The starting design was a 120-residue nanobody, modelled against bacterial uL23, a protein of the large ribosomal subunit.

Target sequence: MKLAVILKRAILTERSVRATPAGVYTFEVDPAATKGEIGAAVERLFKVKVVRVRTAMLEGKTKRVGRLKREITGSRRKKASVRLAPGQTIALFQTEGEGKV

Starting nanobody: EVQLAESGGGLVEPGGSLRLSCAASGRTIRFLVMGWGRQAPGKQRELVATINANGNTDYVDSVKGRFTISRDNAKNTVYLQMNSLKPEDTAVYYCNASGIDARGNIIDSWGQGTQVTVSS

In silico complex, binder last:
């Protein structure tokens, strides 16, 4: 499985950001990805060593459609919490402007 | 999005040296992990050298002591100094940029590549 297929995006919530000082980073991942594949993708992409991967399935988002606002539930999502070796971090952009200069 | 342009490849005799450059545009490389990969004919592309945003480097065993990766964030450029070149170093060399943007999007960009040929 290609790296871009495995890691869909970083999850940057207040809770997930608070875990980063402990070396824990959260990603939305392909629901079919295994813990081993997720760990390898993070190591390859960010050039770090992963010591633990935990996964959880999330219920898909519910949205209203049509004139009667019927609810439908989207596909299930998978998130992964990845712990890095001590002293290692993944640099995150702080704001949209930080990447320019 | 970041665009990467490699240069500095060429033909060199065994034992020779080359310096590859990778000019980045569209985004600063300051917060990105930069690297060099290579792909020899009939083989999969392999990363051979990386440098993180803090300047920490890592190399595959086959190039340790011979290759040196460096970055110049002010020039938005990454370099690969290749010394003591061997015929087995012959490959197309690609620059890589990886990281996460402020919105959580994954960055994983590769350049077009530059040919390095080591032959007598």
């Amino acid at each position: 499985m290609k790296l871009a297929v495995i890691l869909k995006r970083a999850i940057l919530t207040e809770r997930s950001v608070r875990a980063t000082p402990a070396g824990v980073y959260t990603f939305e991942v392909d629901p079919a990805a295994t813990k081993g594949e997720i760990g390898a993708a993070v190591e390859r992409l960010f050039k770090v060593k992963v010591v633990r991967v935990r996964t959880a399935m999330l219920e898909g988002k519910t949205k209203r459609v049509g004139r009667l606002k019927r609810e439908i539930t989207g596909s299930r999502r998978k998130k992964a919490s990845v712990r890095l070796a001590p002293g290692q971090t993944i640099a995150l952009f702080q704001t949209e402007g930080e990447g320019k200069v | 999005e970041v665009q990467l342009a490699e240069s500095g490849g060429g033909l060199v005799e065994p034992g020779g040296s080359l310096r590859l450059s990778c000019a980045a545009s569209g985004r600063t490389i300051r917060f990105l992990v930069m690297g060099w990969g290579r792909q020899a004919p009939g083989k999969q592309r392999e990363l051979v050298a990386t440098i993180n945003a803090n300047g920490n480097t890592d190399y595959v065993d086959s190039v340790k002591g011979r290759f040196t990766i460096s970055r110049d964030n002010a020039k938005n450029t990454v370099y690969l100094q290749m010394n003591s070149l061997k015929p087995e170093d012959t490959a197309v060399y690609y620059c890589n940029a990886s990281g996460i943007d402020a919105r959580g999007n994954i960055i994983d960009s590769w350049g077009q590549g530059t040919q390095v040929t080591v032959s007598s």

Residues are numbered sequentially along each chain, not by an antibody scheme. All structures and binding effects here were computed, and none was measured.

The binder's CDR3 lay across a largely hydrophobic patch, with I100 against target A10, F27, F46 and L92, and I106 against target L7, R9, F27 and L45. Binder R103 formed a salt bridge with target E96. CDR1 gathered around target F93 and also reached target F46 and K47, while T50 in CDR2 rested on that same lysine.

The first mutant was V33L+N54K+S98R. Binder V33 had packed against target F46 and K47, N54 had no steady partner, and S98 had hydrogen-bonded to the backbone of target L45. The complex was predicted to be more stable, and this became the running best. L33 kept valine's partners, K54 reached the backbone of target G87, and R98 bonded to the backbones of target R44 and L45. Long basic side chains suit exposed carbonyls, and the added bonds may have outweighed the loss of the binder's R103 salt bridge.

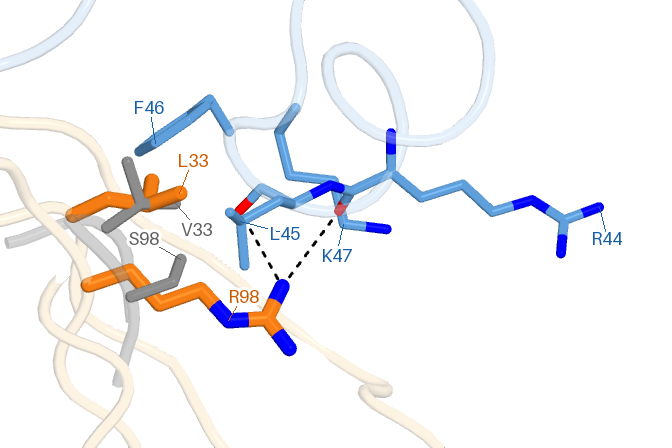
S98R and V33L beside target R44, L45, F46 and K47, with old side chains gray, new ones orange and target residues blue. Here and below, any dashes link polar atoms that lie close in one sampled model; some don't hold up in repeat predictions, and the text doesn't count them.

R98E+G99M replaced that backbone-binding arginine and the CDR3 glycine next to it, which grazed target F46 and A91. The pair was predicted to render the binder far less potent than the running best. No reliable pose emerged. Glutamate cannot donate hydrogen bonds to carbonyls, and methionine may not have fitted in the glycine's space.

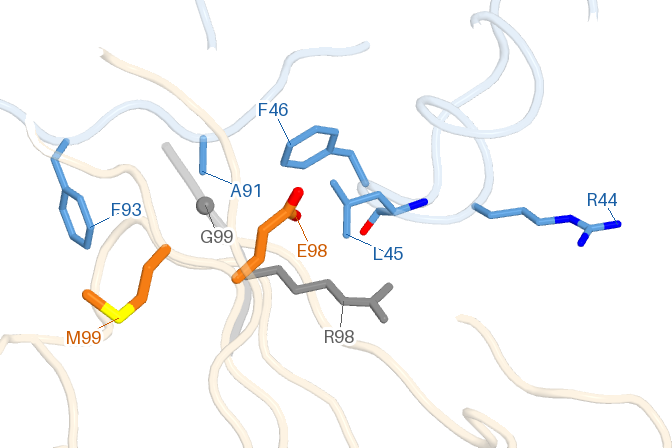
R98E and G99M laid onto the earlier pose, near target R44, L45, F46, A91 and F93.

R27F+R98A+I106M altered binder R27, which brushed target F93 and the C-terminal tail, R98, bonded to target R44 and L45, and I106, seated on target L7, R9 and F27. There was reason to expect much weaker binding. The binder could not be placed with confidence. Alanine necessarily gave up arginine's side-chain bonds, though any of the three changes could have contributed.

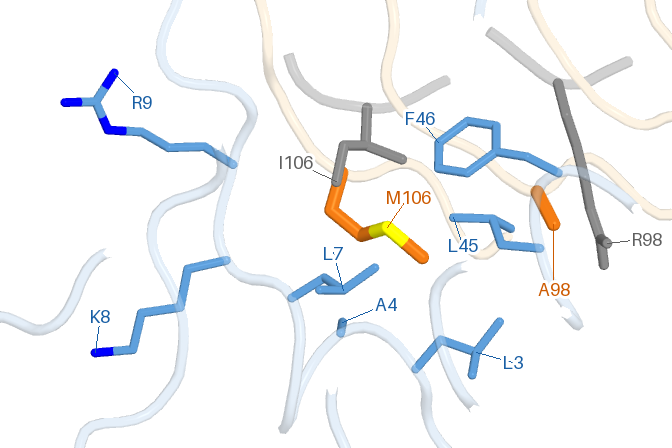
I106M and R98A near target L7, K8, R9, L45 and F46.

In R30Y+D101S, the CDR1 arginine had no lasting contact, and the CDR3 aspartate only skimmed target L12 and F93. The computed call on binding was favorable, making this the running best. Y30 lightly touched target E98, and S101 added a glancing contact with target L92. Binder R27 now bonded to the backbones of target E96 and E98, despite lying near the like-charged target K100. Removing a charge beside hydrophobic residues may have helped, but neither change was tested alone.

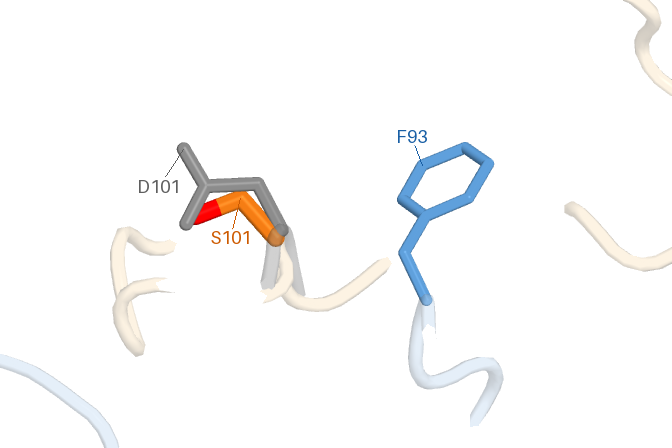
D101S beside target F93.

F31I+S101D took away the CDR1 ring packed on target F93 and restored aspartate where serine had skimmed target L12, L92 and F93. The modelled complex was much less stable. The pose shifted, I31 found no steady partner, and binder R27 lost its bonds to the tail. The smaller side chain, the returning charge or both could have unsettled the packing around target F93.

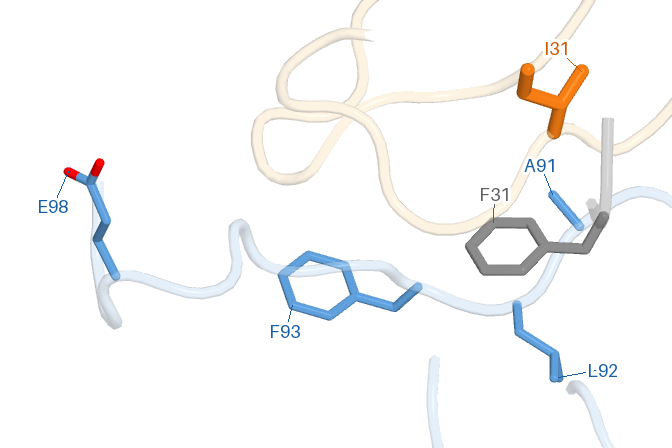
F31I near target A91, L92, F93 and E98.

A102L+G104L enlarged two residues at the CDR3 tip. A102 had packed on target F93, T95 and E96, and G104 had paired backbone to backbone with target A10. The predicted potency fell sharply, and no convincing pose remained. Where a loop runs this close to the target, there was probably too little room for two leucines.

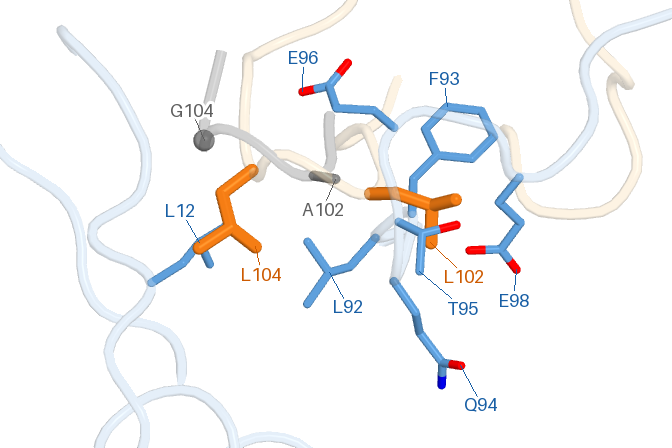
A102L and G104L laid onto the earlier pose, near target L12, L92, F93, T95 and E96.

T50I+D108T changed the threonine resting on target K47 and an aspartate at the edge of target L45. Binding was expected to be far weaker. I50 only grazed the lysine, T108 gained nothing, and binder R27 lost its hold on target F93, E96 and E98. Binder R98 also came close to target K47, so losing a nearby acid may have left that repulsion less well offset.

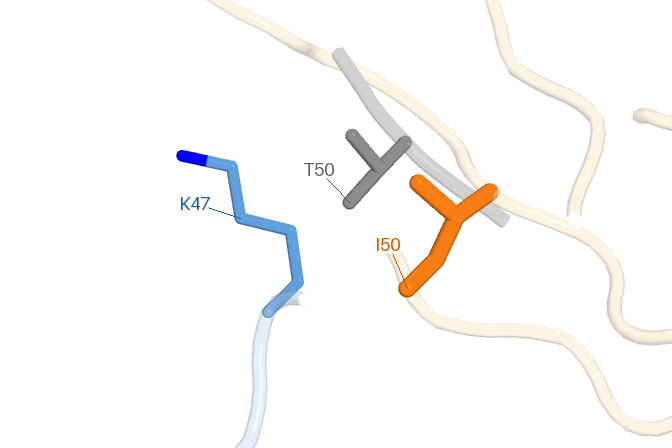
T50I beside target K47.

G26A+I106W involved the CDR1 glycine whose backbone bonded to target V101 and the isoleucine lying on target R9, F27 and F46. The prediction was strongly unfavorable, with no dependable placement of the binder. Tryptophan may have overfilled the isoleucine's site, although alanine could also have restricted the CDR1 backbone.

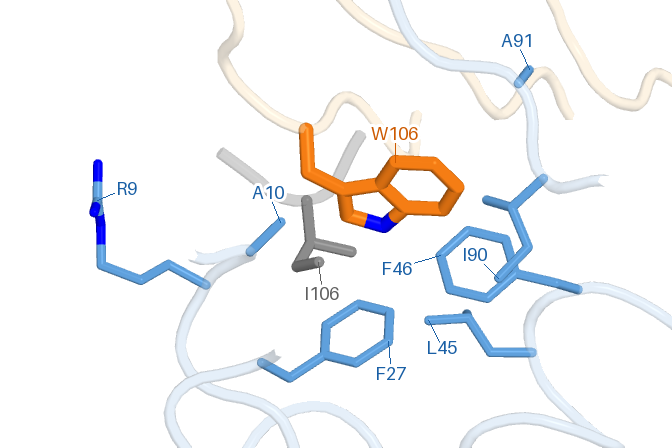
I106W laid onto the earlier pose, near target R9, A10, F27, L45 and F46.

Y30W+G99V replaced the tyrosine that brushed target E98 and the binder glycine beside target F46 and A91. With these changes, the complex was predicted to be far less stable. Its arrangement was left uncertain. As with methionine earlier, a side chain at binder position 99 may have crowded the target or distorted CDR3.

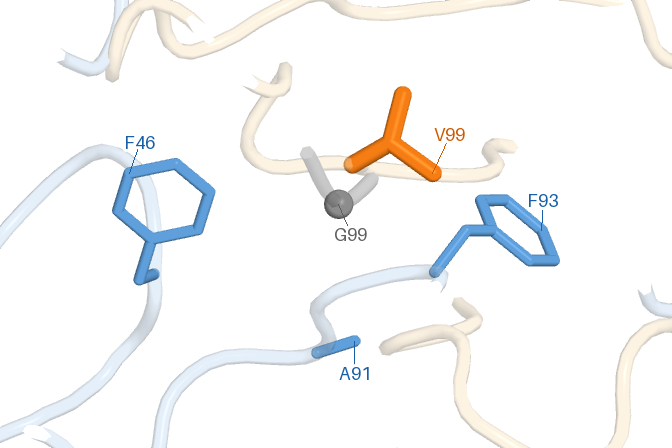
G99V laid onto the earlier pose, near target F46, A91 and F93.

F31Q+L33M+G104A changed binder residues that met target F93, the F46 and K47 pair, and the A10 backbone, respectively. The model suggested a less potent binder. All three kept those partners, and A104 added packing on target A10 and L12, but binder R27 lost its bond to target E96 and its packing on target K100. Polar glutamine may have suited the aromatic ring less well, though the contacts gave no clear cause.

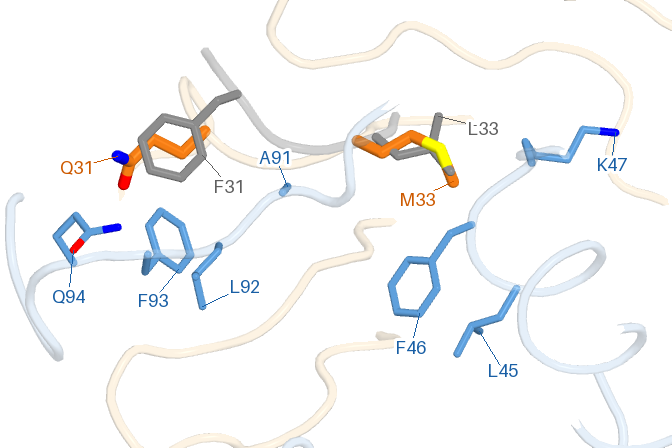
L33M and F31Q near target F46, K47, A91 and F93.

D58F+I106K replaced a CDR2 aspartate on the fringe of target K47 and the isoleucine on target R9, F27 and F46. Much weaker binding was expected, and the model settled on no trustworthy pose. Lysine would have put a positive charge against aromatic rings and an arginine, while phenylalanine removed an acid from beside a lysine.

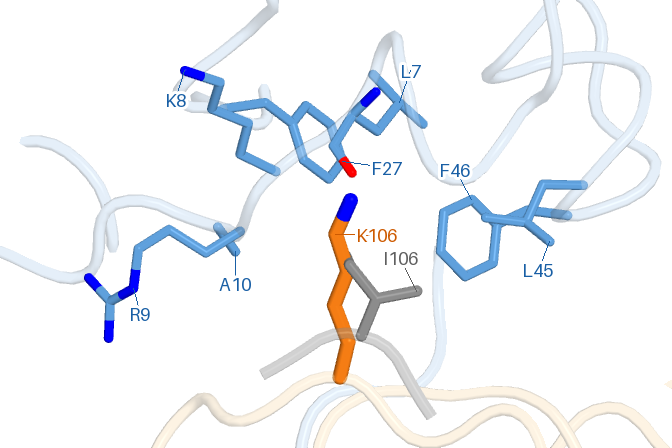
I106K laid onto the earlier pose, near target R9, F27, L45 and F46.

Y30S+F31I trimmed two CDR1 rings, one just touching target E98 and the other packed on target F93. The predicted effect on binding was favorable, and the mutant became the running best. S30 made no steady contact, while I31 packed on both target A91 and F93. Isoleucine could evidently serve here, so its earlier setback probably depended on the accompanying binder residues, D101 or Y30.

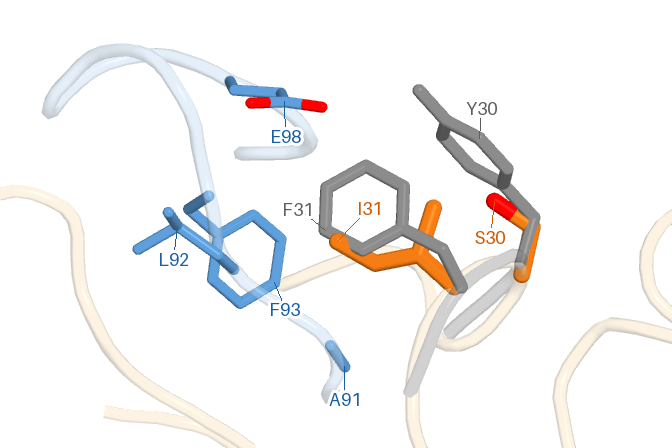
F31I and Y30S near target A91, L92, F93 and E98.

L33V+N105W shortened the leucine on target F46 and K47 and enlarged a CDR3 asparagine with no regular partner. The complex was computed to be much less stable. V33 only grazed target F46, and W105 scarcely reached target R9. Valine had packed adequately in the starting design, so its shorter reach may not have been the whole explanation.

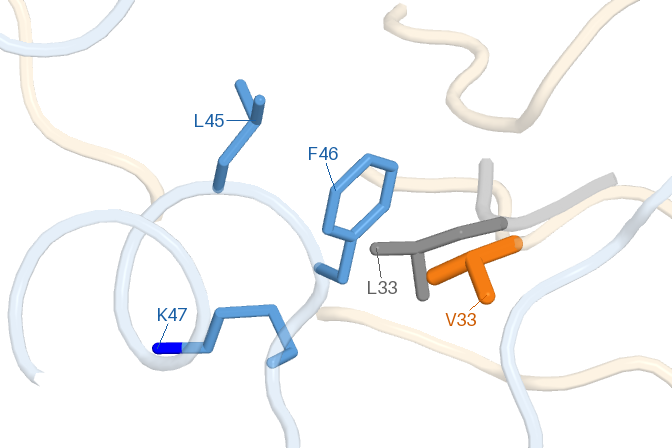
L33V beside target L45, F46 and K47.

R27I+T28I addressed the CDR1 residues along the target's tail. R27 had packed on target F93 and K100 and bonded to target E96 and E98, while T28 paired with the backbone of target G99. Predicted potency was far below that of the running best. I27 kept only target F93, I28 had no stable contact, and binder G26 and A102 lost contacts too. The tail apparently depended on a hydrogen-bond network that two isoleucines could not maintain.

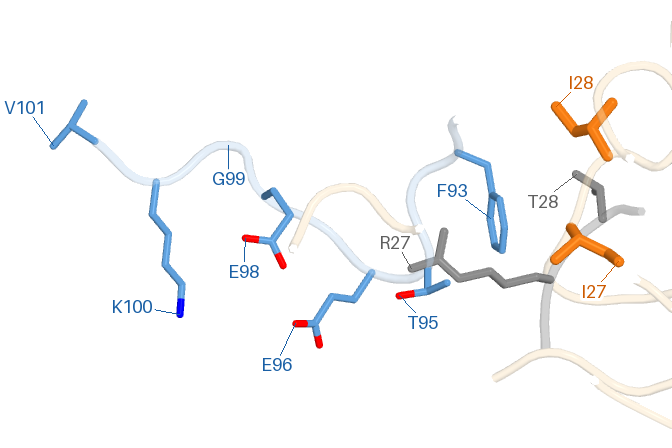
R27I and T28I near target F93, E96, E98, G99, K100 and V101.

L33I+S101N exchanged the leucine on target F46 and K47 for its isomer and enlarged the serine near target L12, L92 and F93. There was reason to expect weaker binding. I33 retained only target F46, N101 kept serine's light contacts, and binder A102 came off target F93. Branching closer to the backbone may have cost position 33 its reach to the lysine.

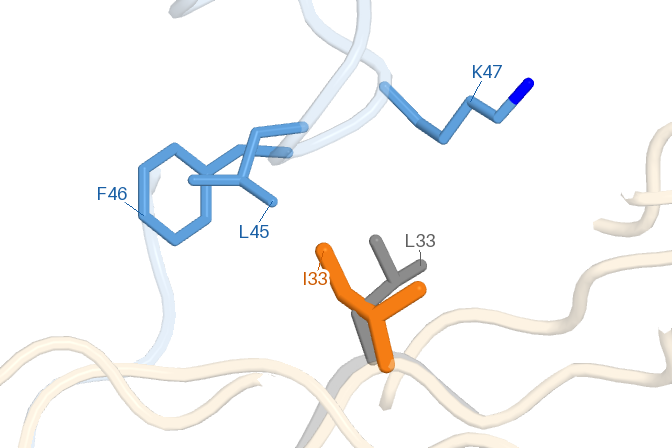
L33I beside target L45, F46 and K47.

T28V+L33F changed the threonine paired with target G99 and, again, the leucine on target F46 and K47. The computed call was very unfavorable. No pose could be assigned with confidence. A rigid ring may have been too bulky at position 33, and valine, though shaped like threonine, lacked its hydroxyl.

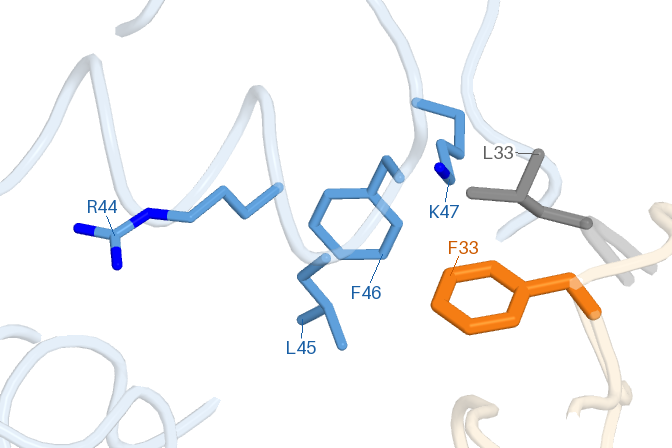
L33F near target R44, L45, F46 and K47.

L33R+K54R put arginine in place of the same leucine and of the lysine bonded to target G87. The complex was predicted to be far less stable, and its geometry was unresolved. The second change was chemically conservative, so the likelier culprit was R33, which would have set a positive charge against target K47.

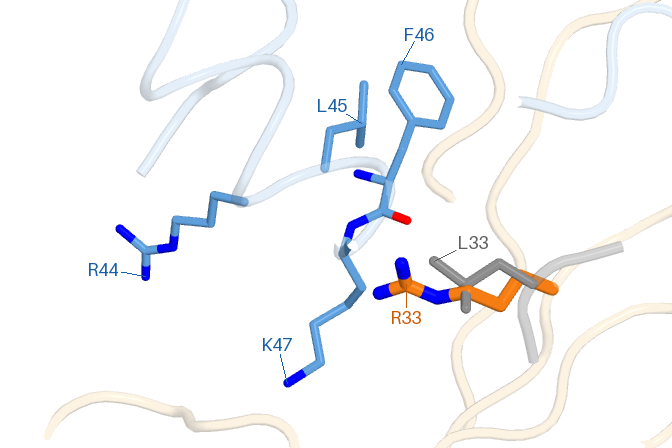
L33R near target R44, L45, F46 and K47.

G26S+T50E+I106D touched all three loops, where G26 had bonded to target V101, T50 had rested on target K47, and I106 had covered target R9, F27 and F46. The mutant was expected to bind far less potently. It adopted a different pose, with S26 unengaged, E50 against target M1, K2 and L3, and D106 just brushing target K8 and R9. Aspartate probably could not replace hydrophobic packing, even with basic residues nearby.

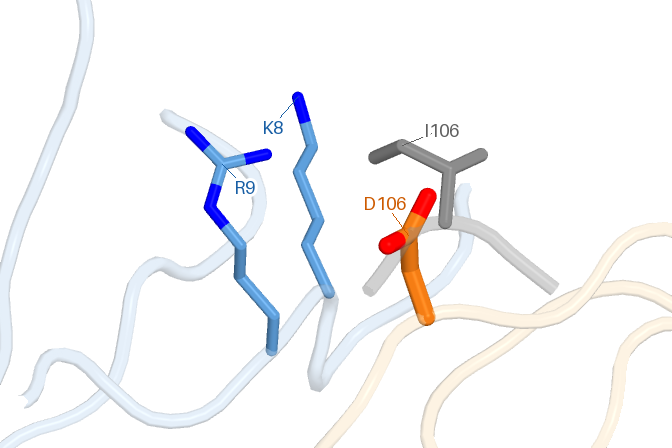
I106D beside target K8 and R9, with the old binder laid onto the new pose.

R98N+G104M replaced the arginine bonded to target R44 and L45 and the glycine paired with target A10. Binding was predicted to be much weaker, with no credible pose. Asparagine lacked arginine's reach, and methionine, like leucine before it, may have been too large where alanine had still fitted.

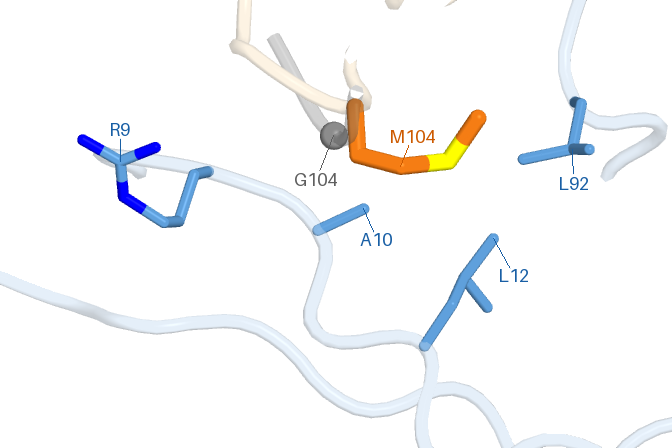
G104M near target R9, A10, L12 and L92.

The best design overall came from the Y30S+F31I mutant. It carried R30S+F31I+V33L+N54K+S98R+D101S relative to the start and was predicted to bind far better, with a confidently modelled interface.

Final nanobody: EVQLAESGGGLVEPGGSLRLSCAASGRTISILLMGWGRQAPGKQRELVATINAKGNTDYVDSVKGRFTISRDNAKNTVYLQMNSLKPEDTAVYYCNARGISARGNIIDSWGQGTQVTVSS

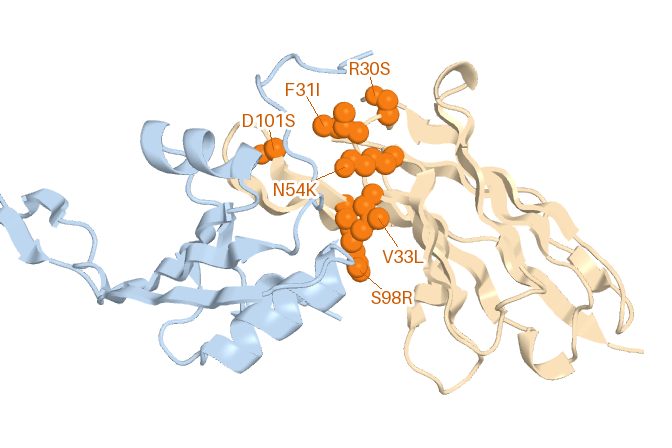
The final complex, with the target pale blue, the binder pale orange and side chains that differ from the start as orange spheres.

For this target, the predictions favor a hydrophobic center bordered by hydrogen bonds to the target's backbone. Binder I100, which was never varied, and I106 covered the patch around target F27 and F46. I31, L32, A102 and I107 surrounded target F93, and leucine at position 33 spanned target F46 and K47, with T50 also on the lysine. Around the edge, the favored arrangement had binder R98 bonded to target R44 and L45, K54 to target G87, and G26, R27 and T28 to the tail, while R103 again formed its salt bridge with target E96.

The predictions also favor glycine at binder positions 99 and 104 and small residues at 101 and 102, whereas position 30 needed no contact. They argue against bulk in the close-lying stretch of CDR3, charges or large rings at 33 and 106, and loss of the arginines at 27 and 98. Because every mutant combined changes, these preferences remain inferences about individual positions.